Designing a nanobody against a Cro/Cl family regulator

An aspartate in a target loop, ringed by serines from the binder, is the most distinctive residue of this site. Nearby lie a lysine and neighbouring helical leucines. The target is a Cro/Cl family transcriptional regulator from Agarivorans sp. B2Z047, possibly just one domain of it, and the binder is a 121-residue nanobody.

Target sequence: MGGRIVTIKENPLLALKQAVELLGGQHGAARALETRQGSVWHWINTQKRVPANLAIKLEKATDGKVTRHQLRPDLYPSEEVS

Starting nanobody: QVQLVESGGGLVQAGGSLRLSCAASGFTSDNYFNHWYRQAPGKEREWVAAISNSSSVIHYADSVKGRFTISRDNAKNTVYLQMNSLKPEDTAVYYCNVVELFSSGKGPKYWGQGTQVTVSA

Structure prediction before any mutation:
């Protein structure tokens, strides 16, 4: 039994929150991304998404369990071809 | 229901080694990370290390990097913390913790009961 986040719908905030939780909370995510906990708080509470330049790094930090497509569907569409 | 049981703690001289184990039961998913935390008397709980269920992603706290190694045996659902070059400041109760992905972004965190590690000077 396995799989990624069960949500198929694009929800960047939910994806960010799931990645952060998986990494042990905001401090764990900050360490994994080499940034400050306050920046992670800001992304969650203000930006509602991870910064564009950190989507791939966060995906790698979660061992692919939260993908760039889930984190930034505006930049990395997975089911749309244009 | 996930249950976590730590073992392998004990009393050791500074410079010594211990291997902690965290045996898990009740898992039905592979969408999780395992963590080790520790808490010394009078201090806040401190994160130590994390490993993905595939073992391909590993993170360490700076205070233990190079001395501690986290690993796992998926056939036994067991995570290990090999602690080398132990120092008195490593004295703490060590807890294993599992974080699983949930659709809400919030999910239960599972904690073990803890295992005492005491490092004497």
């Amino acid at each position: 039994m396995g799989g990624r986040i069960v949500t198929i719908k694009e929800n960047p905030l939910l994806a960010l929150k799931q990645a952060v939780e998986l990494l042990g909370g905001q401090h764990g995510a900050a360490r994994a991304l080499e940034t400050r906990q306050g920046s992670v708080w800001h992304w969650i509470n203000t930006q509602k998404r991870v910064p564009a330049n950190l989507a791939i790094k966060l995906e790698k930090a979660t061992d692919g369990k939260v993908t760039r497509h889930q984190l930034r569907p505006d930049l990395y569409p997975s089911e749309e071809v244009s | 229901q996930v249950q976590l049981v730590e073992s392998g703690g004990g009393l050791v001289q500074a410079g010594g080694s211990l291997r902690l184990s965290c045996a898990a039961s009740g898992f039905t998913s592979d969408n999780y990370f395992n963590h080790w935390y520790r808490q010394a008397p009078g201090k806040e709980r401190e994160w130590v290390a994390a490993i993905s269920n595939s073992s391909s992603v590993i993170h360490y706290a700076d205070s233990v990097k190079g001395r501690f190694t986290i690993s796992r045996d998926n056939a036994k659902n067991t995570v290990y913390l090999q602690m080398n070059s132990l120092k008195p400041e490593d004295t703490a109760v060590y807890y294993c913790n599992v974080v699983e992905l949930f659709s809400s972004g919030k999910g239960p965190k599972y904690w073990g009961q803890g295992t005492q590690v005491t490092v004497s000077a």

Every structure and outcome here comes from prediction, and none has been measured. Numbering runs sequentially along each chain and follows no antibody scheme. Mutations are always in the binder, and each round builds on the current lead, the best design so far.

At the start, the binder's CDR2 serines S52, S54 and S56 hydrogen-bond to target D63. In CDR1, F33 lies against target L22, T62, D63 and K65, while H35 bonds to the backbone of L22. CDR3 covers target Q18, E21 and L22.

Round 1. S104T adds a methyl group to a CDR3 serine that only grazes target L14. The variant's affinity is estimated to be close to that of the starting design, which remains the lead. Threonine grazes L14 too, suggesting that this position contributes little.

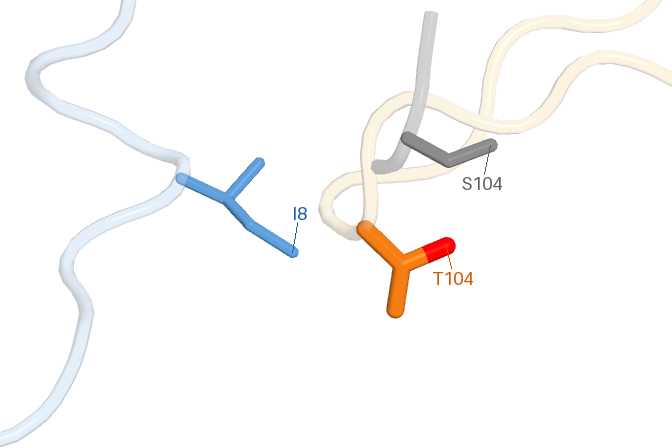
S104T near target I8, with the old side chain gray, the new one orange and target residues blue, as in all close-ups. These views use one predicted model apiece and draw its polar contacts as dashes; the discussion ignores those that don't recur across predictions.

Round 2. N31R+S56R introduces two arginines. N31 in CDR1 brushes target L22 and K65, and S56 hydrogen-bonds to target D63. The predicted effect is strongly unfavorable for binding. No reliable bound arrangement emerges. Long, charged side chains may be hard to accommodate, but this round cannot separate the two.

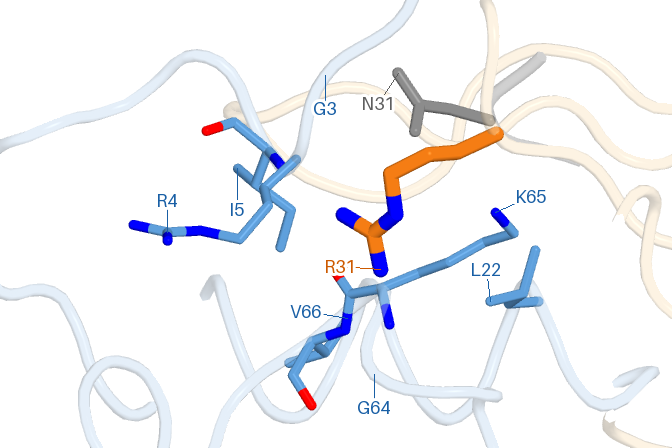
N31R overlaid on the lead's pose, near target L22, K65 and V66.

Round 3. N31Q+L101F+G107A enlarges the peripheral N31 and two CDR3 residues. L101 rests against target Q18, L22, K65 and V66, whereas G107 has no stable contact. The combination is predicted to weaken affinity. Its placement on the target is uncertain, so a poor fit of the rigid phenylalanine ring is only one possibility.

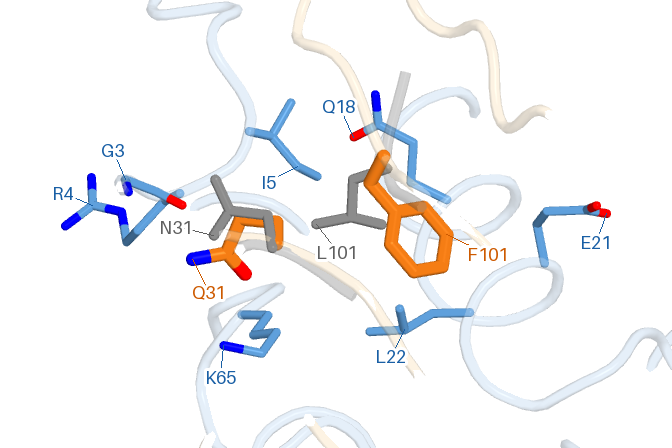
L101F and N31Q overlaid on the lead's pose, near target Q18, L22 and K65.

Round 4. V57S+V99I+K109E alters V57 in CDR2, which touches target A61 and D63, and two CDR3 residues: V99, against target E21 and L22, and K109, salt-bridged to E21. The variant gives a large predicted affinity loss. Its contacts cannot be assigned. Plausibly, glutamate repels E21 and serine gives up valine's nonpolar contact.

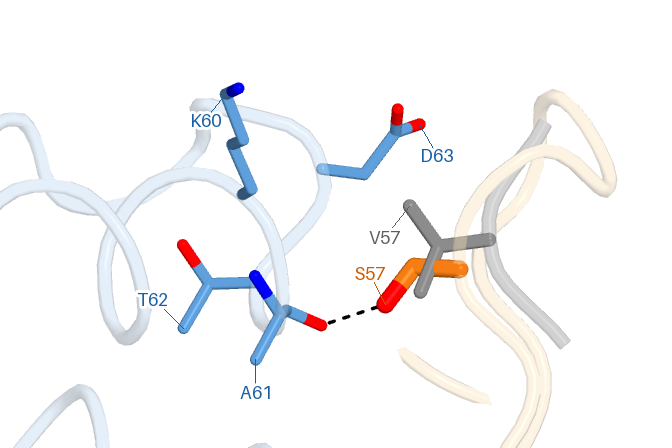
V57S beside target K60, A61, T62 and D63.

Round 5. H59W+V99Y+K109Y installs large aromatic residues. H59 in CDR2 touches target A32 and A61 and bonds to the A61 backbone, while V99 and K109 both meet target E21. Affinity is estimated to be lower than that of the current lead. The complex is poorly defined, although crowding or the missing salt bridge could contribute.

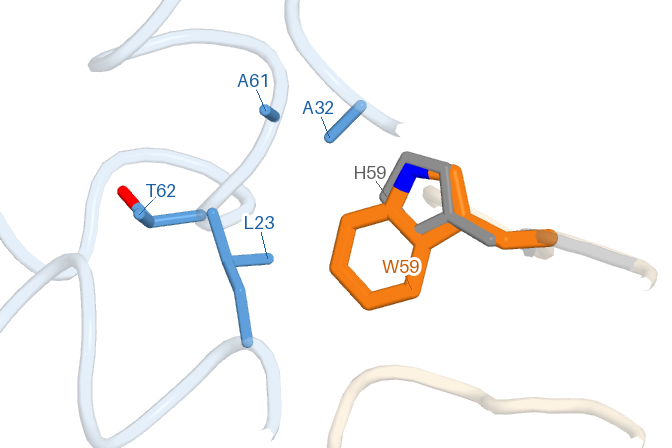
H59W overlaid on the lead's pose, near target L23, A32, A61 and T62.

Round 6. V99I+L101F enlarges two CDR3 side chains that sit against target L22. The computed effect is unfavorable for binding, and no dependable pose results. Both replacements remain hydrophobic, which points to size or shape as the difficulty, though neither is tested alone.

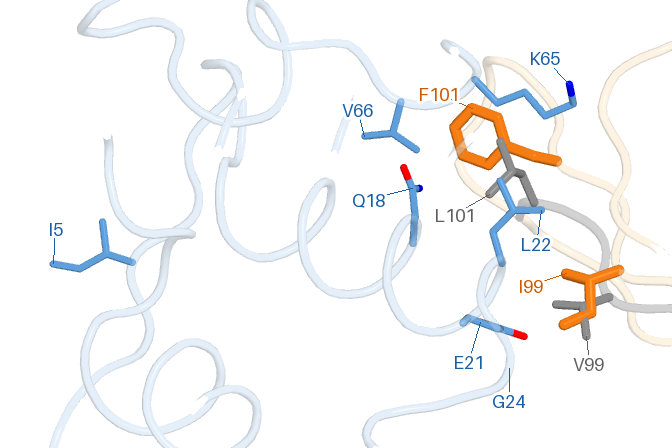
L101F and V99I around target Q18, E21, L22 and K65.

Round 7. N53D+L101V+S103G changes N53 in CDR2, which hydrogen-bonds to target K65. It also shortens L101, against target Q18, L22, K65 and V66, and S103, which skims Q18. The variant gives a large predicted affinity gain and becomes the current lead. D53 forms a salt bridge with K65, which may outweigh its closeness to the negative target D63. V101 keeps L22 and K65, and G103 has no lasting contact. Elsewhere, framework W47 gains contact with target G28, and binder D30 loses its backbone bond to K65. The charge pair is an attractive explanation, but no single mutation can take the credit.

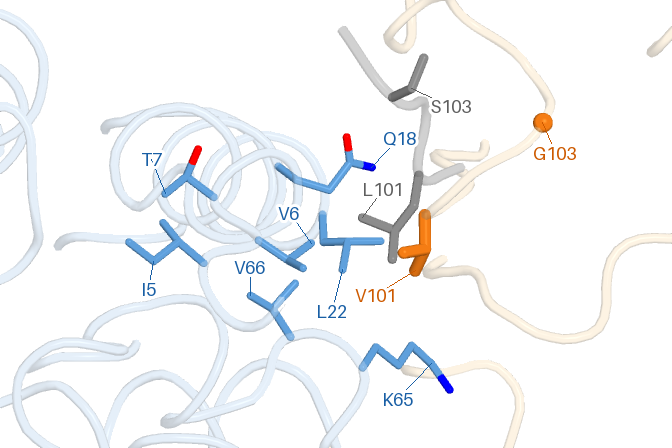
L101V and S103G near target Q18, L22, K65 and V66.

Round 8. N31R comes alone, at a residue that now just brushes target K65. It is predicted to weaken affinity. Yet arginine lies against K65 and bonds to its backbone, and the backbone of binder G105 gains a bond to target Q18. These added contacts do not explain the result.

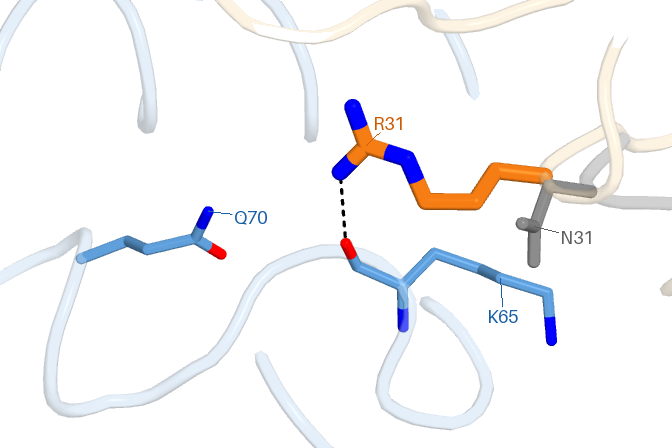
N31R beside target K65 and Q70.

Round 9. H35Q+F102Y replaces H35, which bonds to the target L22 backbone and touches L23, and F102 in CDR3, which grazes target Q18. Affinity is estimated to be far lower than that of the current lead. The binder shifts: Q35 only skims target E21, while Y102 meets target E10 and Q70 and makes a backbone bond to Q18. Binder F33 loses target L23, T62 and K65. The new contacts apparently cannot repay the disruption at the centre.

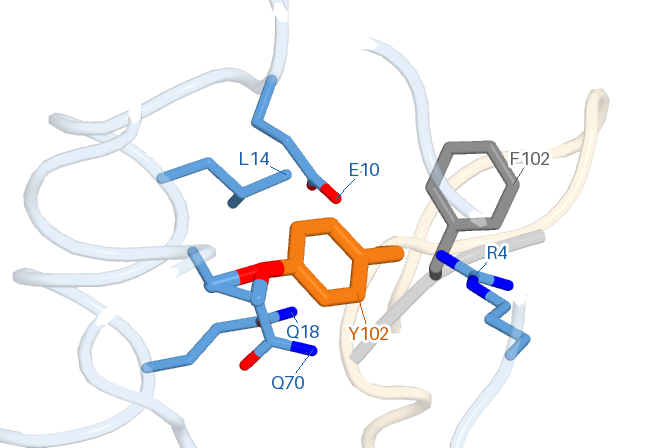
F102Y near target E10, Q18 and Q70, with the lead overlaid on the variant's pose.

Round 10. H35F+S56H+E100V changes the hydrogen-bond partners of target L22 and D63, along with E100 in CDR3, which lightly touches target Q18 and L22. The modelled effect is strongly unfavorable for binding. F35 still touches L22 but cannot bond to its backbone, H56 hardly reaches D63, and V100 has no stable partner. Framework Y37 also loses a bond to the target G24 backbone. The lost hydrogen bonds are a likely cause.

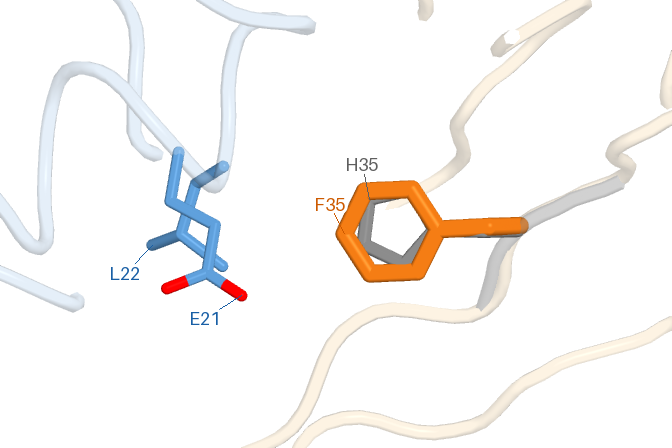
H35F near target E21 and L22, with the lead overlaid on the variant's pose.

Round 11. Y32F+F33Y+V101T removes one hydroxyl and introduces two. Y32 in CDR1 skims target L22 and K65, V101 rests on both, and F33 spans target L22, L23, T62, D63 and K65. The set is predicted to weaken affinity greatly, with no trustworthy pose. The new hydroxyls may be costly to bury against leucine.

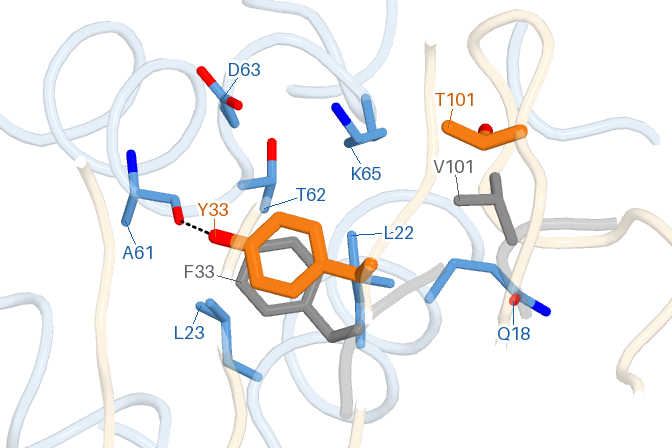
F33Y and V101T among target L22, L23, T62, D63 and K65.

Round 12. G107L adds a side chain at a CDR3 position with no steady partner. The variant gives a predicted affinity gain and becomes the current lead. L107 lies against target Q18 and E21, although binder V99 loses contact with E21. This mutation stands alone, so the credit is its own. Leucine probably covers the methylene groups of these polar residues, which offer useful nonpolar surface.

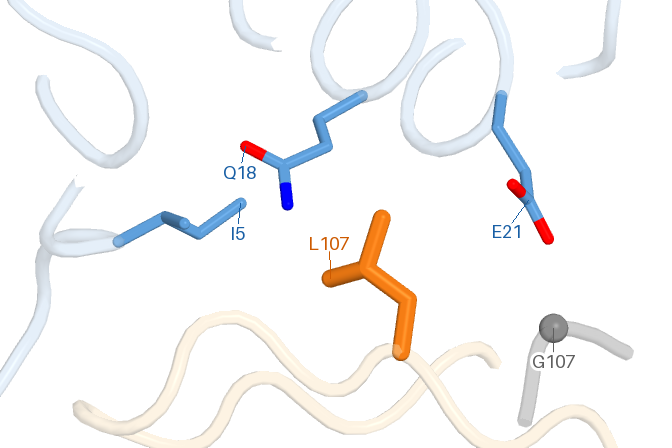
G107L near target Q18 and E21, with the preceding design overlaid on the variant's pose.

Round 13. F33Y+S52D+V57F alters residues that all touch target D63: the central F33, the hydrogen-bonding S52, and V57, which also meets target A61. Affinity is estimated to be far lower than that of the current lead. The bound geometry is unresolved. Aspartate may repel D63, and the larger side chains may crowd it.

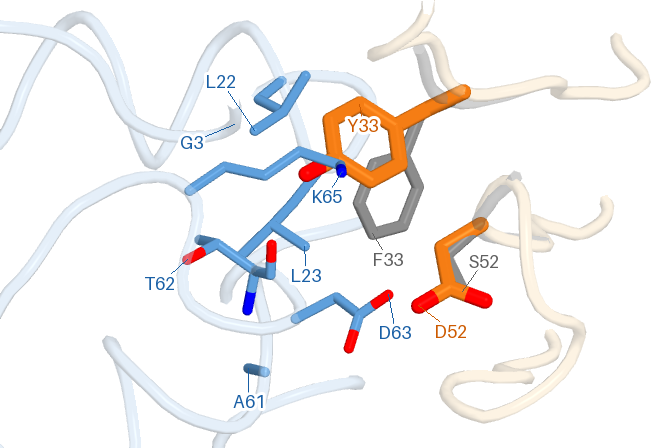
F33Y and S52D overlaid on the lead's pose, near target L22, L23, D63 and K65.

Round 14. S56R by itself replaces a serine hydrogen-bonded to target D63. The predicted effect is about neutral for binding, and the lead is unchanged. Arginine lies against D63 and forms a salt bridge, perhaps just repaying the lost serine bond and the cost of ordering a long side chain. With round 8, this casts more suspicion on N31R in round 2, though the leads differ.

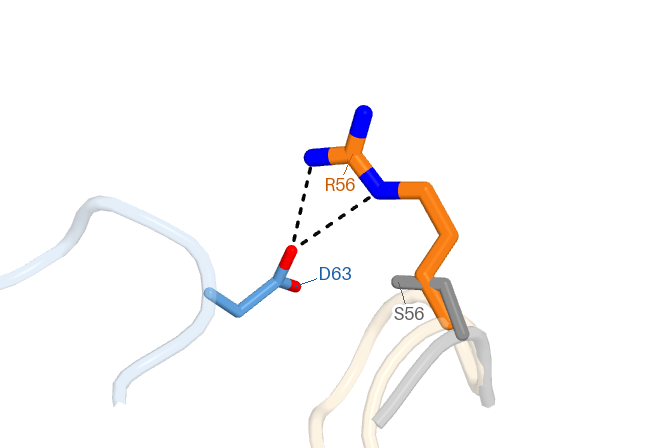
S56R beside target D63.

Round 15. T28A+V101L changes T28 in CDR1, which has no stable contact, and restores leucine at V101, which by now touches only target L22. The pair is predicted to improve affinity and is carried forward. A28 also lacks a partner, while L101 reaches both L22 and target K65. Its longer reach is the likelier cause, although T28A may contribute. L101V may therefore have been a passenger in round 7.

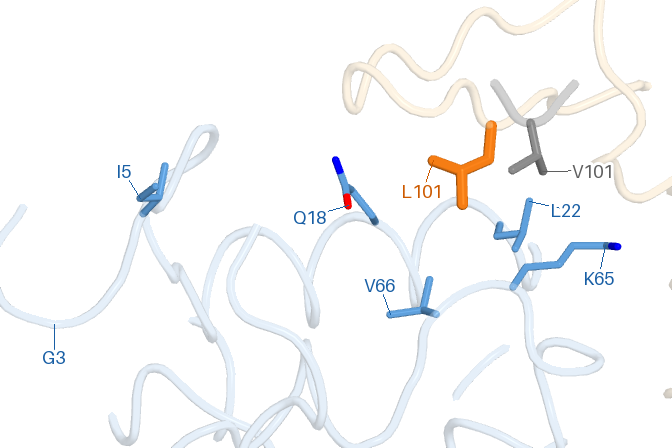
V101L near target Q18, L22, K65 and V66.

Round 16. H59M replaces the histidine that touches target A32 and A61 and bonds to the A61 backbone. The variant gives a large predicted affinity loss. Methionine contacts target L23 and A32 but loses A61 and the hydrogen bond. Nonpolar contact seems a poor substitute for that directional interaction.

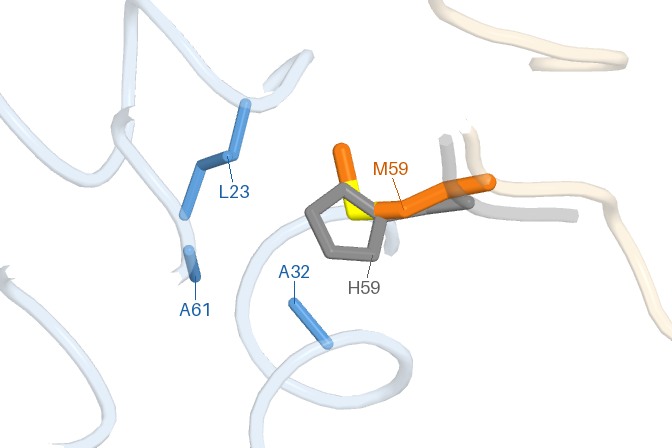
H59M beside target L23, A32 and A61.

The best design overall is the lead from round 15, T28A+N53D+S103G+G107L, with position 101 back at leucine. It is predicted to bind far better than the start, and its interface is modelled with confidence.

Final nanobody: QVQLVESGGGLVQAGGSLRLSCAASGFASDNYFNHWYRQAPGKEREWVAAISDSSSVIHYADSVKGRFTISRDNAKNTVYLQMNSLKPEDTAVYYCNVVELFGSGKLPKYWGQGTQVTVSA

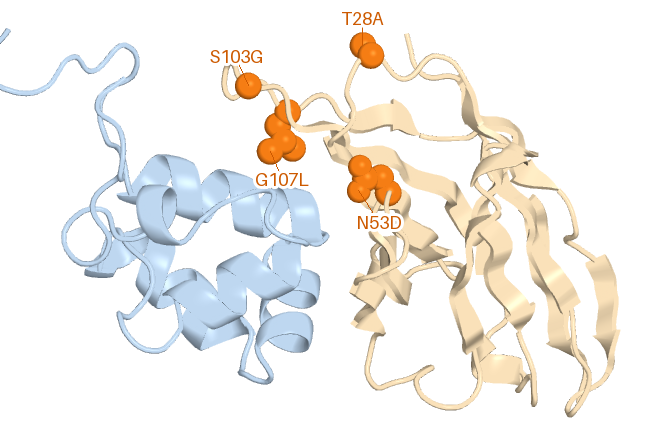
The final complex, with the target pale blue, the binder pale orange and side chains that differ from the start as orange spheres.

For this target, the predictions favor a hydrophobic centre held by hydrogen bonds to the target backbone. Binder F33, V99 and L101 cover target L22, with phenylalanine preferred at 33 and aliphatic side chains at 99 and 101. Binder H35, Y37 and H59 bond to the backbone at target L22, G24 and A61, respectively.

Around that centre, they favor small hydrogen-bond donors at binder 52, 54 and 56 for target D63, with arginine tolerated at 56. Complementary charges pair binder D53 with target K65, binder K109 with target E21, and binder D62 with target R31. Leucine at binder 107 extends the interface over target Q18 and E21.

The predictions disfavor arginine at binder 31 and methionine in place of H59. On the weaker evidence of combined mutations, they also argue against replacing H35, adding hydroxyls at 33 or 101, placing acids at 52 or 109, and putting aromatic bulk at 57, 99 or 101.